The target is a bacterial DUF4878 domain-containing protein, or possibly one domain of it: MKNTKYLSVLLAALFLFAACGKSGDSSLSDPKGSIAYQFELLKAGDVDKLKACFTERLRERITKDLVDKAKEKAGQYTIDDLFASSESGEYEGKKTTKVKMKNGRTLTTLVETDGKWLADTIWFN

The starting binder is a nanobody: QVQLVESGGALVQPGGSLRLSCAASGFDIDDLEPRWYRQAPGKEREWVAGMGPVYRITSYEDSVKGRFTISRDDARNTVYLQMNSLKPEDTAVYYCNVRKRGDYWGQGTQVTVSS

Structure prediction before any mutation:
Amino acid sequence: MKNTKYLSVLLAALFLFAACGKSGDSSLSDPKGSIAYQFELLKAGDVDKLKACFTERLRERITKDLVDKAKEKAGQYTIDDLFASSESGEYEGKKTTKVKMKNGRTLTTLVETDGKWLADTIWFN
Amino acid sequence: QVQLVESGGALVQPGGSLRLSCAASGFDIDDLEPRWYRQAPGKEREWVAGMGPVYRITSYEDSVKGRFTISRDDARNTVYLQMNSLKPEDTAVYYCNVRKRGDYWGQGTQVTVSS
């Protein structure tokens, strides 16, 4: 009797955990998760978290003014428009993923740094 | 092999207009941030204008805002700088720039604004 109730609670907890597993910083461990997280942060206008999704050299260029302008334009594309396919590669000894848009253009190149896929182009600029 | 070639520089009178071109070959500029820089005699190279890769947000140095317009033609793989209401202070060698595996620059085109 009691074991059945605990099992039901565990299944519900696992379902809720799985549904929330795509949010936050853990999304950077996967190329598509990284782009989706960047897009949600852009729509939210979260400058500080958005900076952390980009390589170090780009962070000072990601200003509130830039993000606010890009947020106004965010509706031009959906996530499926931004991430249609990807191409694996390597640059200066680091793994890369070149992200292709639905229209065939390159969105950005992601560079793997310490298990995180960081964008090396301010694609929303 | 990546190559950038600027053209359109000329001698013009104050108040005149010019259109500079930057033709790219060996790569597509659609995923890059094309930029224009200029270098006046005896001065450091300075940023003039830029354009974003996806949303195409344009930006300008304050002294050229309202007079210069950056644009692009994807079919020609070319970036433009339309320069209106030119002043003697705009006299410089104009360079286009993109970053691919490092900063890549064209050879420059000379713009001279003089009576």

Numbering runs sequentially along each chain, not by an antibody scheme. The target site combines helical residues (L42, R57, R61, K69, A70, K73, A74), strand residues (Y91, L107, T108, T109) and loop residues (Y77, M101, R105, T106, D120 to N125). All structures and binding changes here are computed, and none is confirmed by measurement. Each trial edits the baseline, meaning the best design so far.

Q: What happens to binding if we go with D31F in CDR1?

A: It is predicted to weaken. Binder D31 rests against target T106, whereas the phenylalanine variant has no reliable pose. A greasy ring may suit this polar spot poorly.

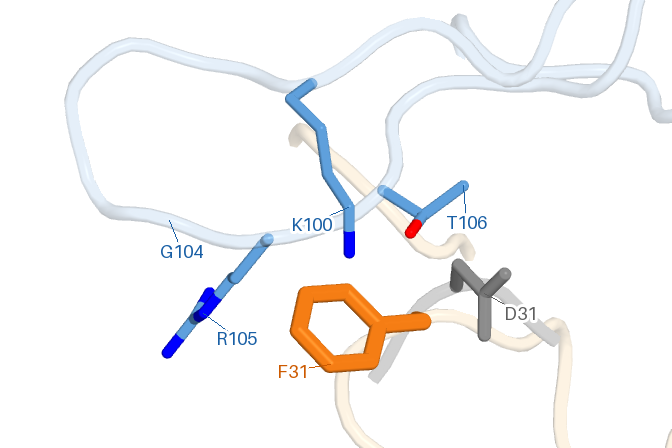
D31F near target R105 and T106, with the old side chain gray, the new one orange and target residues blue. Only one of the repeated predictions is pictured each time, with dashes for its possible hydrogen bonds; the discussion ignores those that don't recur across predictions.

Q: Is the D31E variant a stronger binder than the baseline, or a weaker one?

A: A stronger one, by prediction. Glutamate keeps the charge and the contact with target T106, and adds hydrogen bonds to target T109 and its backbone, which plausibly explain the gain. D31E joins the baseline.

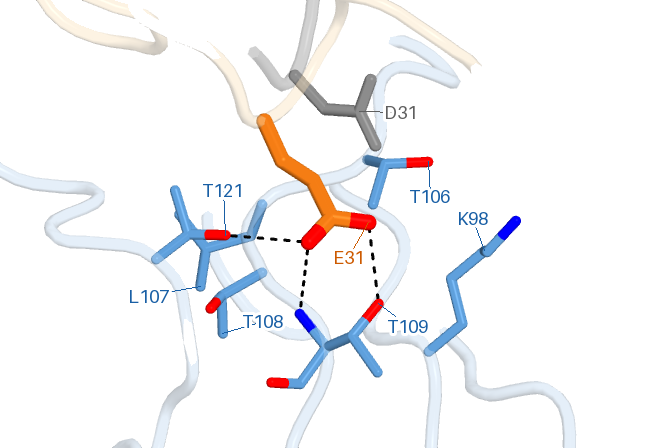
D31E with target T106, T108, T109 and T121.

Q: Should Y55H in CDR2 count as a downgrade?

A: Yes, a large predicted downgrade. Binder Y55 nestles among target K73, A74, Q76, Y77, W123 and F124. Histidine yields no dependable pose, perhaps being too small and polar for this largely hydrophobic pocket.

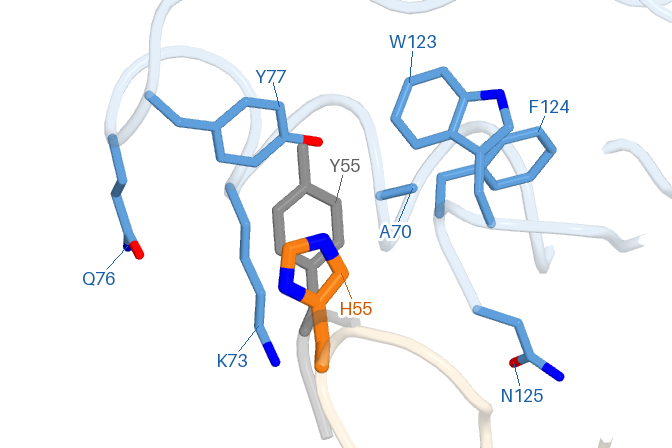
Y55H with target K73, Y77, W123 and F124.

Q: What do D30Y, E33R, R56Y and K100H together do to binding?

A: Predicted binding falls sharply, and no convincing complex forms. In the baseline, binder D30 hydrogen-bonds to target T106 and binder E33 forms a salt bridge with target R61. Arginine at 33 could turn that attraction into repulsion, though no edit is isolated.

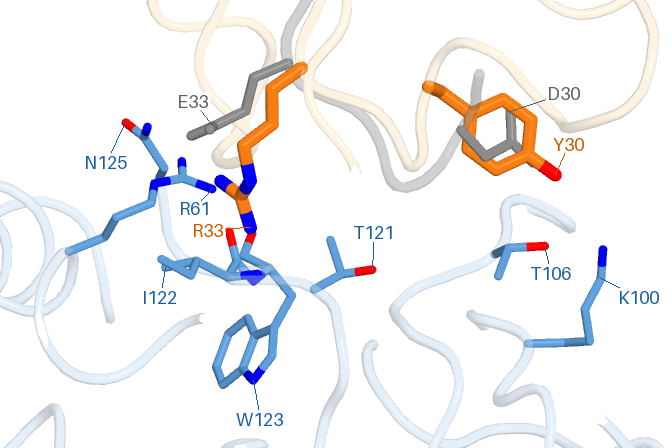
E33R and D30Y laid onto the earlier pose, near target R61, T106 and N125.

Q: Do P53S, Y55F, R56G and K100G make a stronger binder or a weaker one?

A: A stronger one in the model. Binder S53 hydrogen-bonds to the backbone of target I122 and W123, which proline cannot do. F55 fills the pocket, now also touching target L42 and A70. G56 removes a positive charge near target R105 and pairs backbones with target N125, while G100 retains a backbone bond to target R57. The four share the credit and all carry forward.

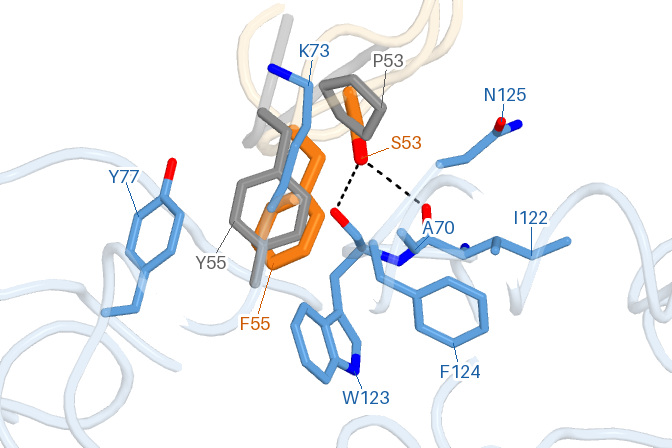
Y55F and P53S with target Y77, I122, W123, F124 and N125.

Q: Is R99F in CDR3 a downgrade?

A: No, a predicted upgrade, and it is kept. Binder R99 sits near the equally positive target R61, while phenylalanine lies against that residue. Relief of repulsion probably helps, although binder R35 now comes close to the same charge.

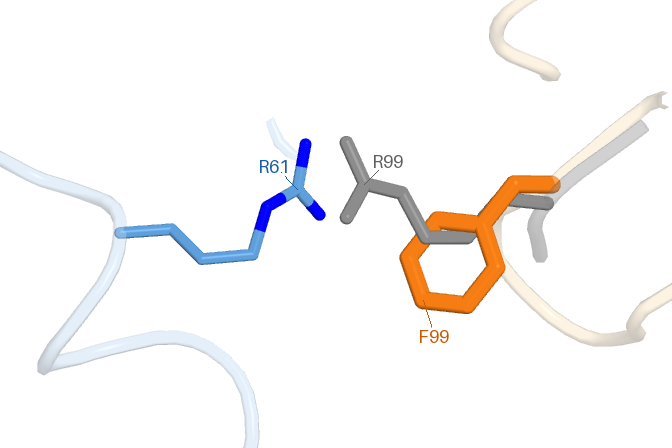
R99F beside target R61.

Q: How does binding respond to F55V?

A: It is expected to weaken. Valine still touches target K73 and F124 but loses L42, A70, A74, Y77 and W123. Being hydrophobic seems insufficient without the size to fill the pocket.

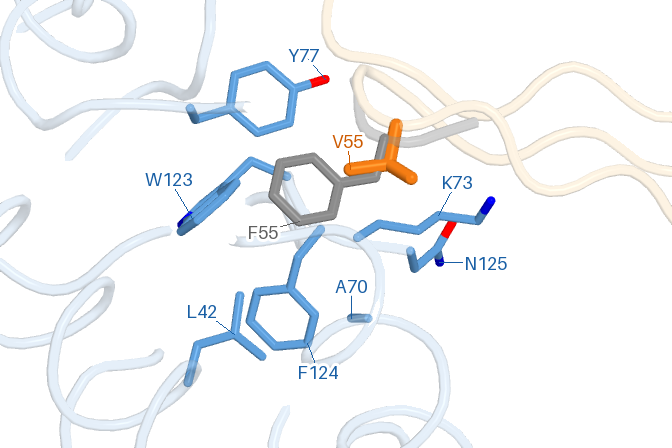
F55V with target L42, K73, Y77, W123 and F124.

Q: Is the E33Y variant in CDR1 stronger or weaker than the baseline?

A: Much weaker, as modelled. Tyrosine contacts target T121 and I122, hydrogen-bonding to the latter's backbone, but gives up the salt bridge to target R61 and the hydrogen bond to target N125. This single edit suggests the acid is hard to replace.

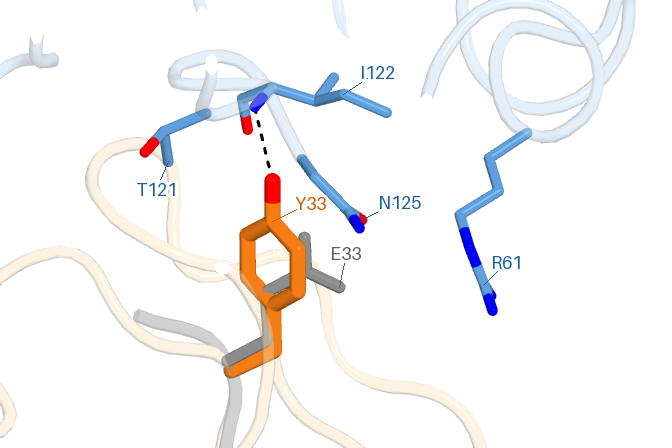
E33Y with target R61, T121, I122 and N125.

Q: Would L32Y be a step down?

A: No, essentially a lateral move in predicted binding. Binder L32 only grazes target T121, and tyrosine finds no lasting contact, so little seems at stake. The baseline keeps leucine.

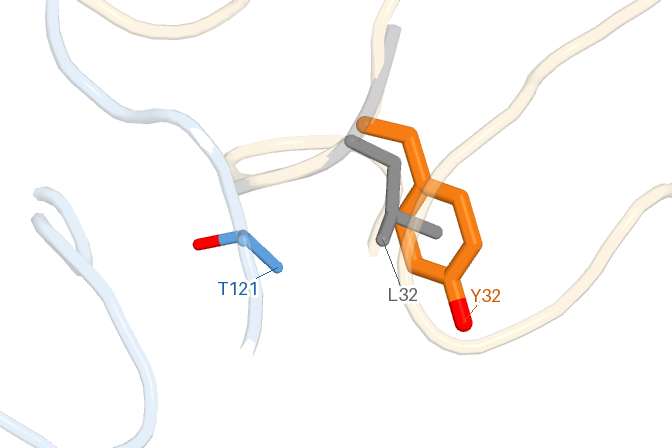
L32Y near target T121.

Q: What happens with G52S, V54T, F99Q and G100E?

A: Computed binding gets far weaker, with no trustworthy pose. Binder V54 normally sits against target M101, R105 and L107, and binder F99 against target R61. Making both polar could be costly, as could adding side chains at the two glycines, but the effects cannot be separated.

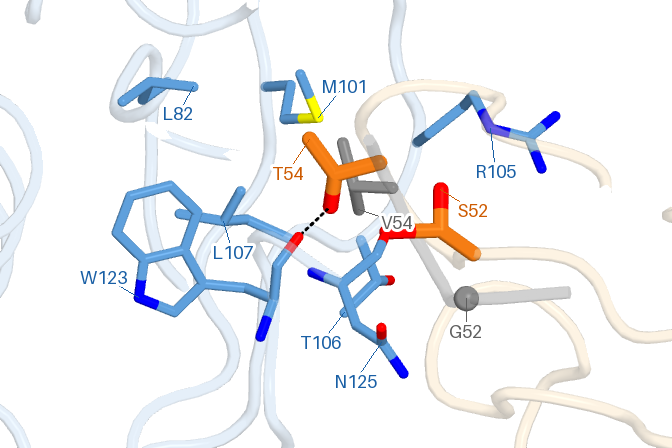
V54T and G52S with target M101, R105, L107 and N125.

Q: Does L32D give a stronger binder or a weaker one?

A: Neither; it is predicted to bind about equally. Aspartate brushes target T121 much as leucine does. Tolerance of both a ring and an acid suggests this side chain contributes little. The baseline stands.

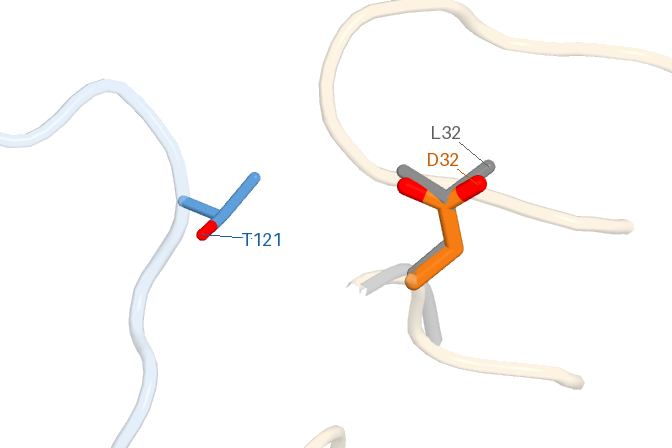
L32D near target T121.

Q: Should E31L, R35Y, G56D and G100E be considered a downgrade?

A: Yes, a severe one by prediction, and the pose shifts. Binder L31 loses glutamate's hydrogen bonds to target T109, D56 loses the backbone pairing with target N125, and Y35 makes no stable contact. A new salt bridge from binder E100 to target R57 apparently cannot compensate.

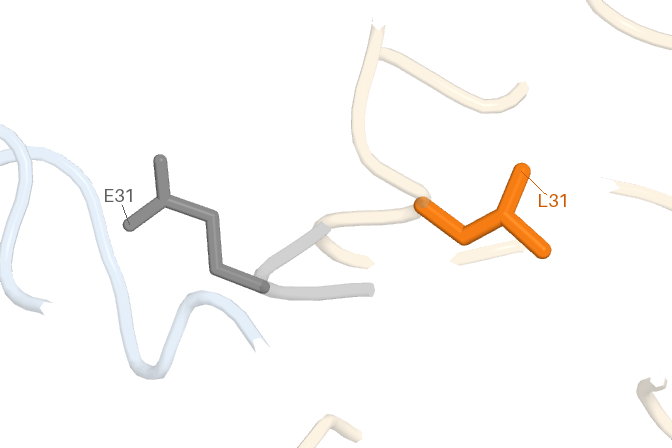
E31L with the old binder laid onto the new pose, where no target residue is near enough to draw.

Q: What becomes of binding with L32I, R35S, V54L and F55I?

A: It declines in the model. Binder I32 and S35 hold no contacts, and L54 keeps only target M101. I55 packs against just K73 and F124 on the target, echoing valine. An underfilled pocket is a likely contributor.

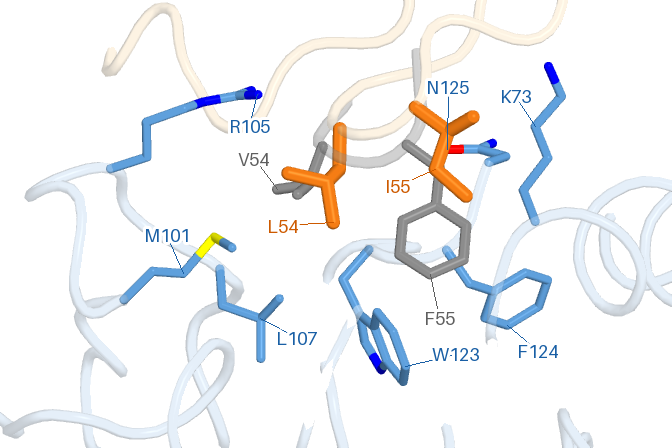
F55I and V54L with target K73, M101, L107 and F124.

Q: Do D30S, L32T, F55P and I57V give a stronger or a weaker binder?

A: A far weaker one is predicted, with no credible pose. The edits remove binder D30, which bonds to target T106, eliminate the pocket ring, and shorten binder I57, which lies along target K69, A70 and K73. Proline may also disrupt backbone pairing. Any of these could contribute.

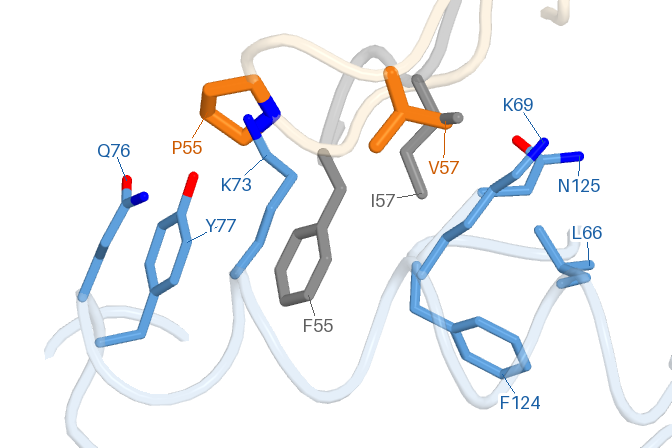
F55P and I57V laid onto the earlier pose, near target K69, K73, Y77 and F124.

Q: Are D28T, S53T, G102A and D103E a downgrade?

A: No, a computed upgrade, and all four are kept. Binder T53 preserves serine's hydrogen bonds and adds one to target N125. The other edited positions make no steady contact before or after, so T53 is a plausible but unproven cause. Elsewhere, binder E31 gains a hydrogen bond to target T121, while binder F99 leaves target R61.

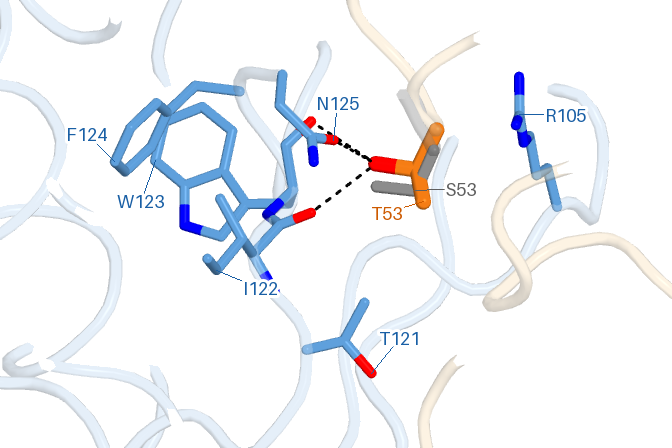
S53T with target R105, I122, W123 and N125.

Q: What if we go with F55W, G56A, I57N and R101G?

A: Predicted binding drops steeply. Binder W55 keeps the pocket contacts and adds a hydrogen bond to target Y77, so the ring is not clearly at fault. However, A56 and N57 lose their backbone bonds to target N125, N57 leaves the target helix, and G101 forfeits a salt bridge with target D120.

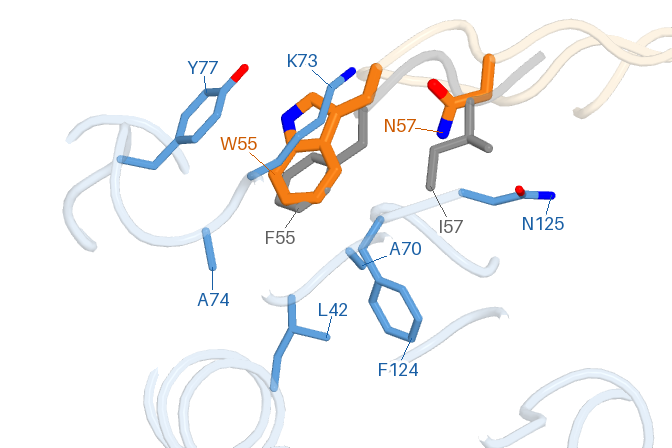
F55W and I57N with target A70, K73, Y77 and N125.

Q: Is the variant with E31D, E33A, I57L and R101L stronger or weaker?

A: Much weaker, according to the model. Binder D31 keeps the hydrogen bonds to target T109 and T121, and binder L57 matches isoleucine's contacts. A33 loses the salt bridge to target R61, and L101 trades the one with target D120 for contact with target Y91. The lost charge pairs are the likeliest explanation.

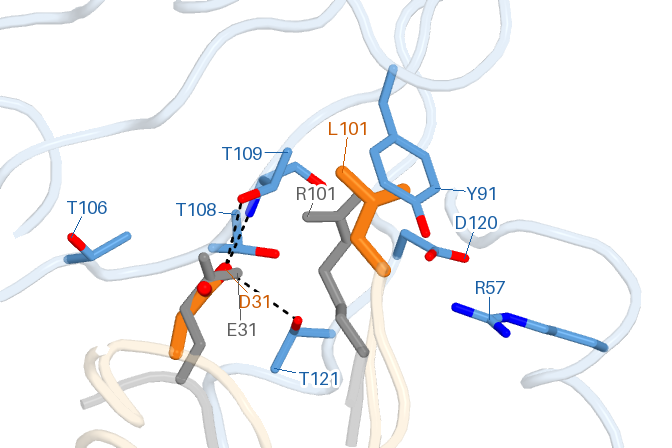
E31D and R101L with target Y91, T109, D120 and T121.

The best design overall, confidently modelled and predicted to bind far better than the start, is: QVQLVESGGALVQPGGSLRLSCAASGFTIDELEPRWYRQAPGKEREWVAGMGTVFGITSYEDSVKGRFTISRDDARNTVYLQMNSLKPEDTAVYYCNVFGRAEYWGQGTQVTVSS

Relative to the start, it carries D28T, D31E, P53T, Y55F, R56G, R99F, K100G, G102A and D103E.

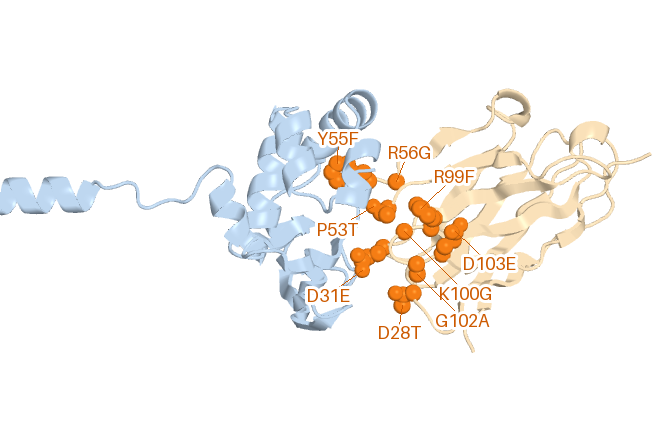
The final complex, target pale blue and binder pale orange, with side chains that differ from the start as orange spheres.

For this target, the predictions favor a CDR2 that combines hydrophobic packing with backbone pairing. Binder position 55 suits a large, mostly nonpolar ring such as phenylalanine, filling the pocket around target Y77, W123 and F124. Around it, the favored design has a small hydroxyl side chain at 53, valine at 54, glycine at 56 and a branched hydrophobe at 57, though support for these comes only from combined edits.

In CDR1, the predictions favor acids: D30 by target T106, E31 by target T109, and especially E33 opposite target R61. In CDR3, they prefer phenylalanine to arginine at 99, and suggest keeping binder R101 for target D120. Binder position 32 appears tolerant. The changes to avoid are smaller or more polar residues in the pocket at 55, greasy side chains at 31, loss of the acid at 33, and probably extra positive charge facing the target's arginines.